# Designing a minibinder for a DUF3298 domain-containing protein

A phenylalanine juts from a helix of the target, a DUF3298 domain-containing protein from Bacteroidales, with leucines and acidic residues farther along the helix and a long loop nearby. A 94-residue minibinder meets this site with its second helix and its second and third strands.

Target sequence, possibly one domain of the protein: MKVPEQIKSAAKSLIDLYGDAFDYLGKYKGKDAFLFRFPEDANTGFPYIYLFKSDKVTEITGFEALDILDLLVENLDKVRAE

Starting binder: SRLRRIVERAKELLEENKEYEEGEEEEEEEVGLRFILSKYEIGAFKMLMRLASEAGIDVKFNVRKKPNGLEFKIKVNRKKFSKLLEEVLKELNQ

Backbone model:
């Protein structure tokens, strides 16, 4: 999945520090969900997830990001088949 | 319980990451723990992370998508996290 430019703009500070890498997680409440991929050796705090639909981006972190990871991991095999 | 299993796994990982077999841990020592979690384990792991937060333990994450699930790397204060794990097990044994 190509990462929308709107997500890259929202994540500019992270991208400038850590690089332009994301994992697509599938759909969350009808929005495309992207996990920011920190470098292998980084330990920087909670995960960052970006939700995208209709040119709107929402940044989610903290325990809400863990909730989204929990939900979407149950569907990762299904999403890969796409 | 799945919480018990995750706590026992975390204790095993703490032992695997000791620099010495014995001796006192430094109060500020942080330890990195690597969890490869299936979809059946993430809920319990999340609960443990909430308990750590409630106990005032700072948890630093690095999460990566893997072909068969998610890899969670965490960095935590060893002494505080070990104490939490013992407290959670004590509660589970009641």
């Amino acid at each position: 999945m190509k990462v929308p430019e709107q997500i890259k703009s929202a994540a500019k500070s992270l991208i400038d520090l850590y690089g332009d890498a994301f994992d697509y997680l599938g759909k969350y409440k009808g929005k495309d969900a992207f996990l920011f991929r920190f470098p292998e050796d980084a330990n920087t705090g909670f995960p960052y997830i970006y939700l995208f639909k209709s040119d709107k981006v929402t940044e989610i972190t903290g325990f809400e990001a863990l909730d989204i990871l929990d939900l979407l991991v149950e569907n990762l095999d299904k999403v890969r088949a796409e | 319980s799945r919480l018990r299993r995750i706590v026992e796994r975390a204790k095993e990982l703490l032992e695997e990451n000791k620099e010495y077999e014995e001796g006192e841990e430094e109060e500020e020592e942080e330890v990195g723990l690597r969890f490869i979690l299936s979809k059946y384990e993430i809920g319990a792991f999340k609960m443990l992370m909430r308990l750590a937060s409630e106990a005032g333990i700072d948890v630093k994450f690095n999460v990566r998508k893997k072909p068969n699930g998610l890899e969670f790397k965490i960095k935590v204060n060893r002494k505080k996290f070990s104490k939490l794990l013992e407290e959670v097990l004590k509660e589970l044994n009641q």

All structures and effects described here come from a prediction model, and real binding may differ. Each step substitutes binder residues in the best design so far and is compared with that design. Substitutions carry forward only where stated.

## Strand 2 and the face of helix 2

Step 1. What does R to M at position 64 do? This strand 2 arginine lies against target R37, despite their like charges, and forms a salt bridge with target E40.

Prediction: Affinity is expected to fall sharply. Methionine still touches E40 but loses the salt bridge and the contact with R37, suggesting that length alone cannot replace arginine's charged tip.

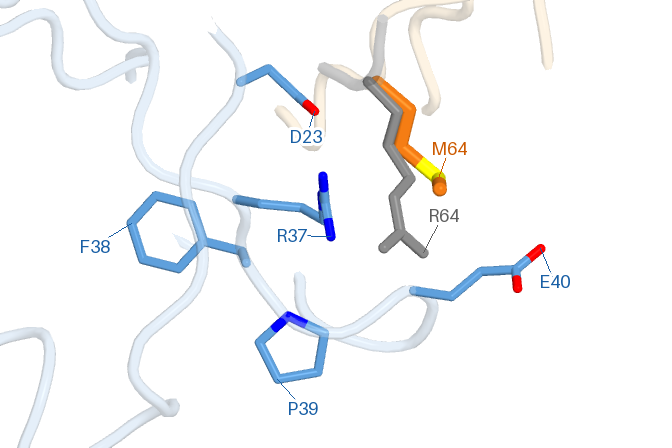
R to M at position 64 near target R37 and E40, with the old side chain gray, the new one orange and target residues blue. Only one of the repeated predictions is pictured each time, with dashes for its possible hydrogen bonds; some don't hold up in repeat predictions, and the text doesn't count them.

Step 2. What about M to N at position 49, where the helix 2 methionine rests on target F63?

Prediction: The substitution is expected to hurt. Asparagine hardly reaches F63 and is probably too short and polar to cover an aromatic ring.

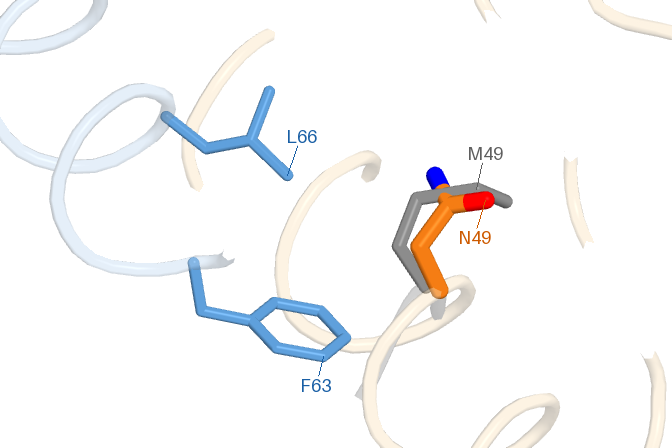
M to N at position 49, beside target F63 and L66.

Step 3. How does K to P at position 65 fare? This strand 2 lysine touches target D23, hydrogen bonds to it through its own backbone, and also bonds to the backbone of target Y24.

Prediction: The design is predicted to bind more tightly, and P65 is kept. Proline gives up both hydrogen bonds and sits against target D23 and L35. Its compact ring may suit this partly nonpolar spot while stiffening the backbone.

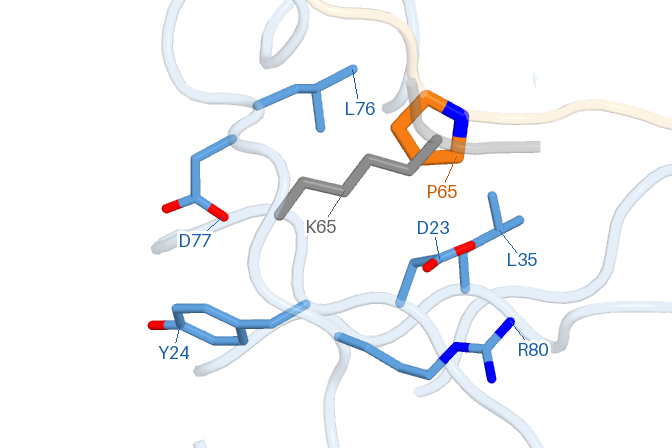
K to P at position 65, near target D23, Y24 and L35.

Step 4. What follows from R to L at position 50? This helix 2 arginine leans on target F63 and pairs with target D67.

Prediction: The change is predicted to be very damaging. Leucine keeps the F63 contact but cannot form the salt bridge, and binder K46 stops packing against target D70. Positive charge probably matters beside this acidic helix.

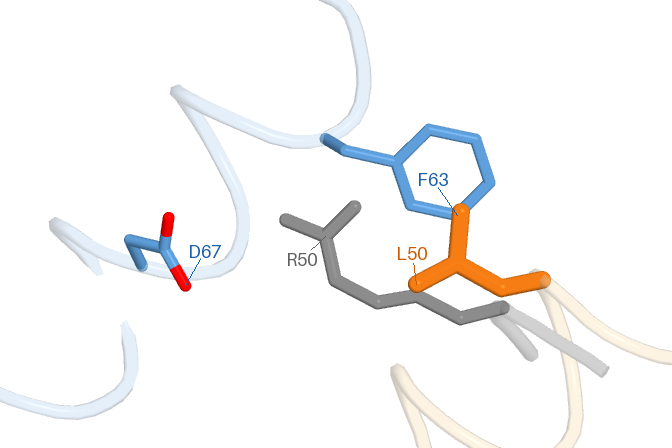
R to L at position 50, with target F63 and D67.

Step 5. What happens with P to M at position 65, where proline meets target D23 and L35?

Prediction: This is expected to be a much weaker binder. Methionine restores the backbone hydrogen bond to D23 and touches target D23, Y24 and L25. Those contacts do not explain the loss, which may reflect proline's rigidity.

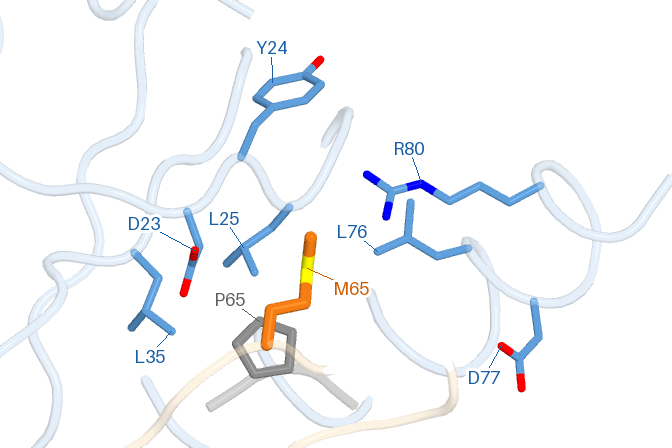
P to M at position 65, among target D23, Y24, L25 and L35.

## The strands, the target loop and the acidic helix

Step 6. Does I to V at position 74 matter? This strand 3 isoleucine only grazes target N43.

Prediction: It is expected to reduce affinity. Valine makes no lasting target contact, and neighboring binder K73 loses a backbone hydrogen bond to N43. The effect may be indirect, through the strand's packing within the binder.

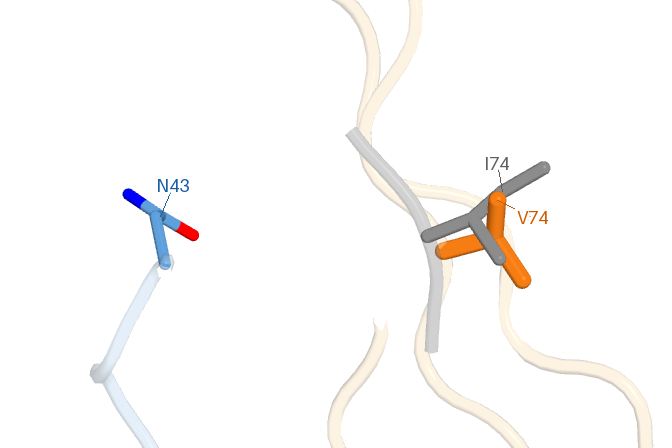
I to V at position 74, near target N43.

Step 7. What about R to V at position 64? The arginine now lies along target R37 and hydrogen bonds to the backbone of target F38.

Prediction: Valine is expected to hurt badly, and the model finds no reliable bound arrangement. Like methionine, it lacks the polar tip that seems to engage this loop, and it is shorter too.

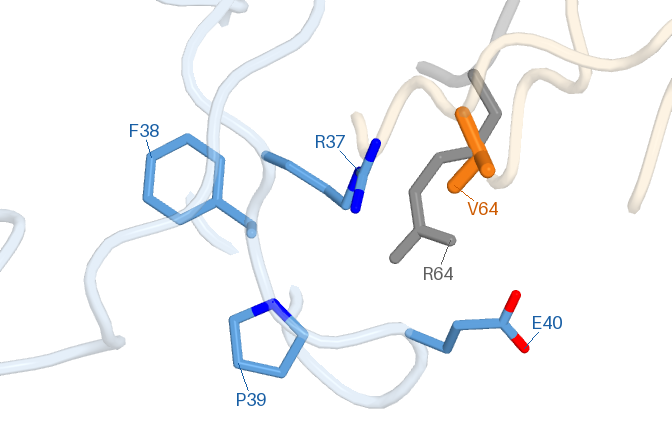
R to V at position 64, facing target R37, F38 and E40.

Step 8. How does R to D at position 50 play out, given arginine's contacts with target F63 and D67?

Prediction: Binding is predicted to be far weaker, with no trustworthy placement of the binder. Aspartate would put a negative charge near D67, so repulsion is a likely cause.

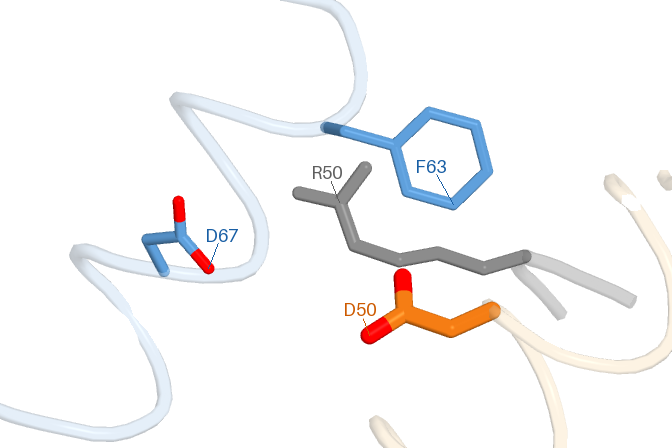
R to D at position 50, next to target F63 and D67.

Step 9. What comes of G to Y at position 43 together with L to Q at position 70? The helix 2 glycine brushes target D70, while the strand 3 leucine nestles against target L69 and V73.

Prediction: The pair is predicted to be highly damaging, leaving the complex's geometry uncertain. Tyrosine may crowd the interface and glutamine may suit the nonpolar patch poorly, but their effects cannot be separated.

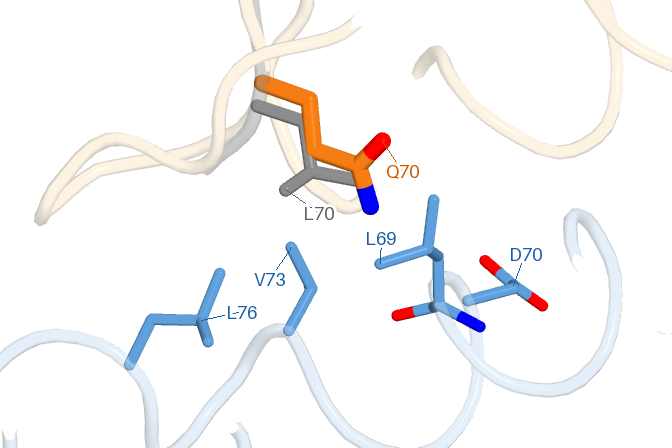
L to Q at position 70, with target L69, V73 and L76.

Step 10. What does I to A at position 74 do, where isoleucine has only a glancing contact with target N43?

Prediction: Affinity is expected to drop steeply, and no dependable complex emerges. So faint a contact hardly explains this. Alanine fares worse than valine, suggesting that bulk here supports the binder's own fold.

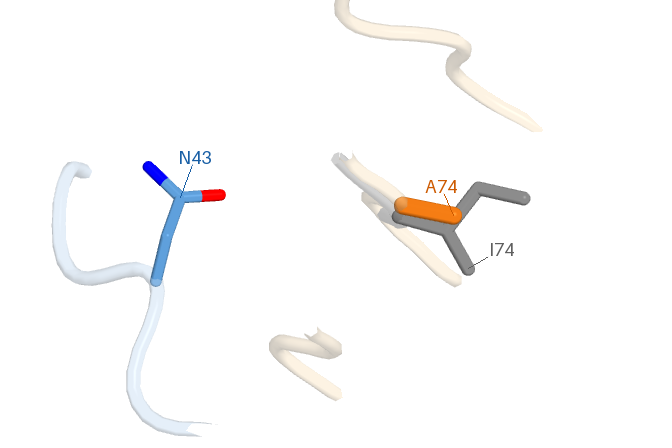
I to A at position 74, beside target N43.

Step 11. What about S to R at position 53 with F to M at position 61? The helix 2 serine touches target F63. The strand 2 phenylalanine contacts target G45, F46, P47 and L66, and forms a backbone-to-backbone hydrogen bond with G45.

Prediction: The pair is predicted to be tolerated, with no clear gain, and is not kept. Arginine still touches F63, and methionine retains the hydrogen bond and the packing on F46 and L66. Another large nonpolar residue may suffice at 61, though the two effects could cancel.

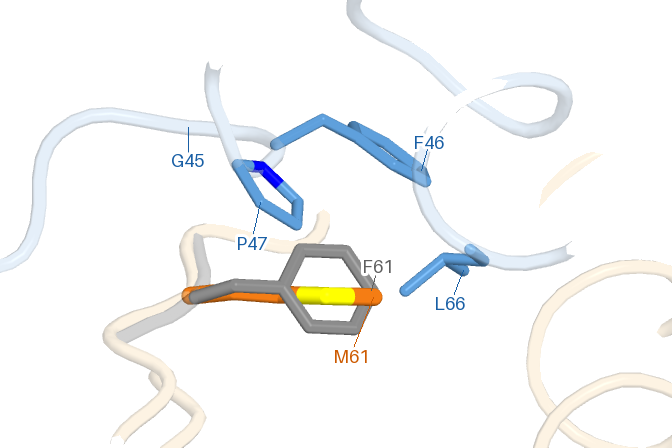
F to M at position 61, against target G45, F46, P47 and L66.

## Around target V73

Step 12. What is the effect of G to A at position 69, a strand 3 glycine that just skims target V73?

Prediction: Alanine is expected to enhance affinity and is carried forward. Its contact with V73 is equally faint, so the gain may come from a less flexible backbone.

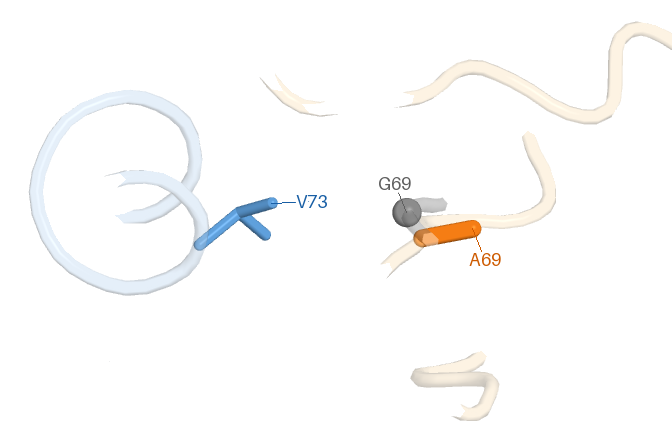
G to A at position 69, near target V73.

Step 13. What happens with S to N at position 38 and I to M at position 42? The loop serine has no persistent target contact, and the helix 2 isoleucine lies against target D70 and V73.

Prediction: Together they are expected to help, and both stay in the design. Asparagine lightly touches V73, while methionine keeps only the D70 contact. The contacts offer no clear reason, and neither substitution can be credited alone.

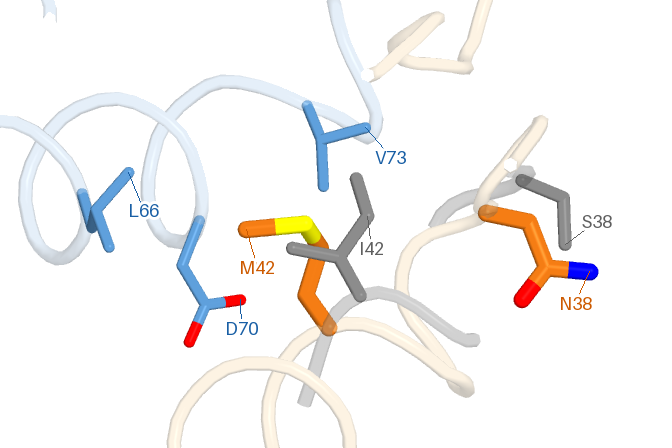
I to M at position 42 and S to N at position 38, with target L66, D70 and V73.

## The target loop and the nonpolar patches

Step 14. How does R to M at position 64 fare in this background? Arginine contacts target R37, bonds to the backbone of target F38 and pairs with target E40.

Prediction: The result is expected to be a weaker binder. Methionine holds no stable contact with the target, again suggesting that this loop needs arginine's polar interactions.

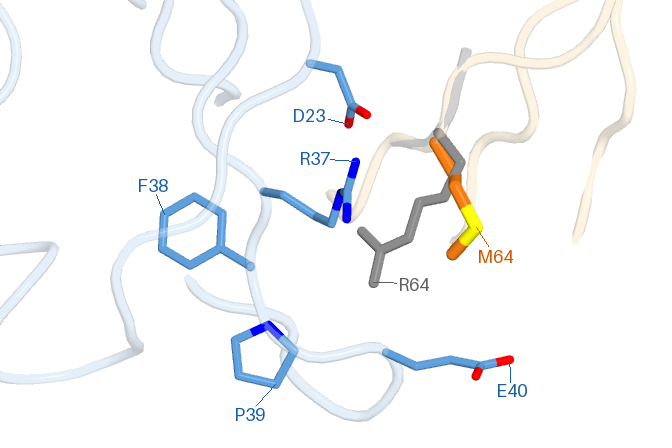
R to M at position 64, alongside target R37, F38 and E40.

Step 15. What about R to Q at position 50 plus L to K at position 70? Here arginine touches target F63, with no salt bridge, and leucine covers target L69, V73 and L76.

Prediction: This design is predicted to bind much more weakly. Glutamine keeps F63, but lysine retains only V73, and binder K39 loses a salt bridge with target E74. Lost charge at 50, lost nonpolar cover at 70, or both may be responsible.

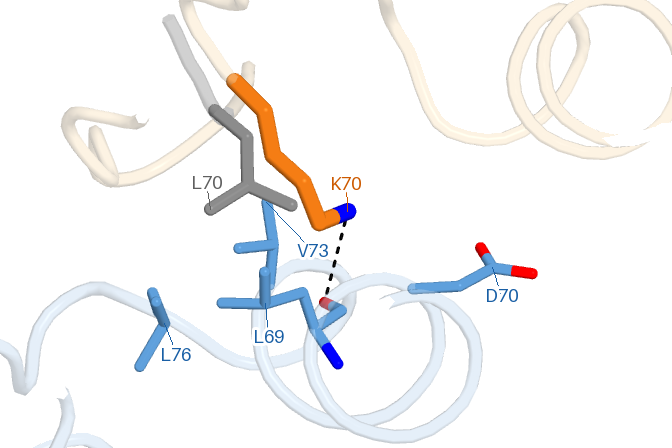
L to K at position 70, facing target L69, V73 and L76.

Step 16. What does M to Y at position 49 do to a position that packs against target F63?

Prediction: Tyrosine is expected to reduce affinity greatly. It reaches target F46 as well as F63, but binder K46 loses its packing on target L66 and D70. The rigid ring may push the helices out of their preferred alignment.

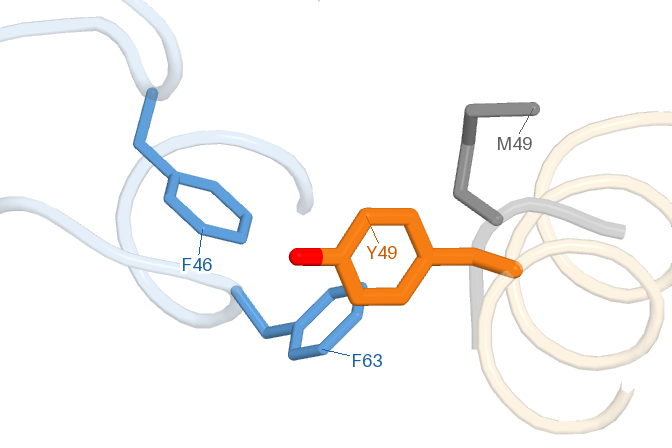
M to Y at position 49, with target F46 and F63.

Step 17. How does M to Y at position 42 turn out, where methionine rests on target D70?

Prediction: The substitution is predicted to be damaging. Tyrosine touches target L66, L69 and D70 and hydrogen bonds to the L66 backbone. These added contacts leave the loss unexplained, although fitting the ring may impose strain.

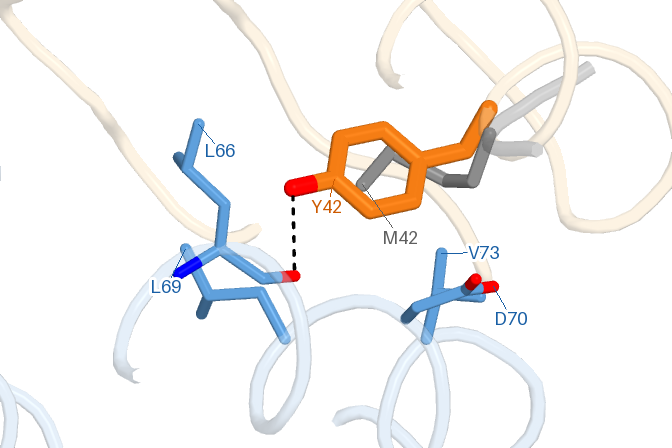
M to Y at position 42, among target L66, L69 and D70.

Step 18. What follows from P to N at position 65? Proline now sits against target D23, L25 and L76.

Prediction: Asparagine is expected to hurt severely. It keeps D23 but loses both leucines, and probably offers neither the nonpolar surface nor the rigidity of proline.

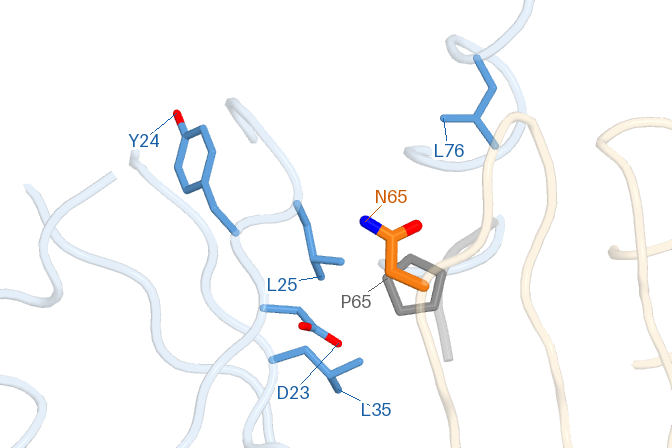
P to N at position 65, near target D23, L25 and L76.

## What this target wants from a binder

The best design overall comes from step 13 and is predicted to bind far more tightly than the starting binder. It carries S to N at position 38, I to M at position 42, K to P at position 65 and G to A at position 69.

Final binder: SRLRRIVERAKELLEENKEYEEGEEEEEEEVGLRFILNKYEMGAFKMLMRLASEAGIDVKFNVRPKPNALEFKIKVNRKKFSKLLEEVLKELNQ

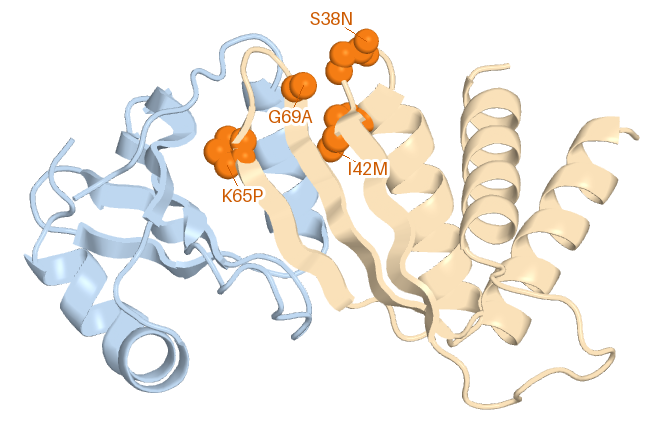
The whole final complex, with the target pale blue, the binder pale orange and side chains that differ from the start as orange spheres.

On binder helix 2, the predictions favor methionine at 49 against target F63, over both a small polar residue and a large ring. They favor arginine at 50, even though its salt bridge with target D67 is absent from the final model. Binder K46 pairs with target D67 and D70, and binder K39 with target E74, consistent with a preference for positive charge along this acidic helix. Methionine at 42 is preferred to tyrosine.

On the binder's strands, the predictions favor a large nonpolar residue at 61, arginine at 64 for the target loop from R37 to E40, and proline at 65. Leucine at 70 covers target L69, V73 and L76, although its polar replacements appear only in paired substitutions. Alanine at 69 and isoleucine at 74 are favored despite minimal target contact, probably because they support the binder's shape.

The predictions argue against removing the positive charge at 50 or 64, placing tyrosine at 42 or 49, and shrinking position 74, even where a substitution adds contacts.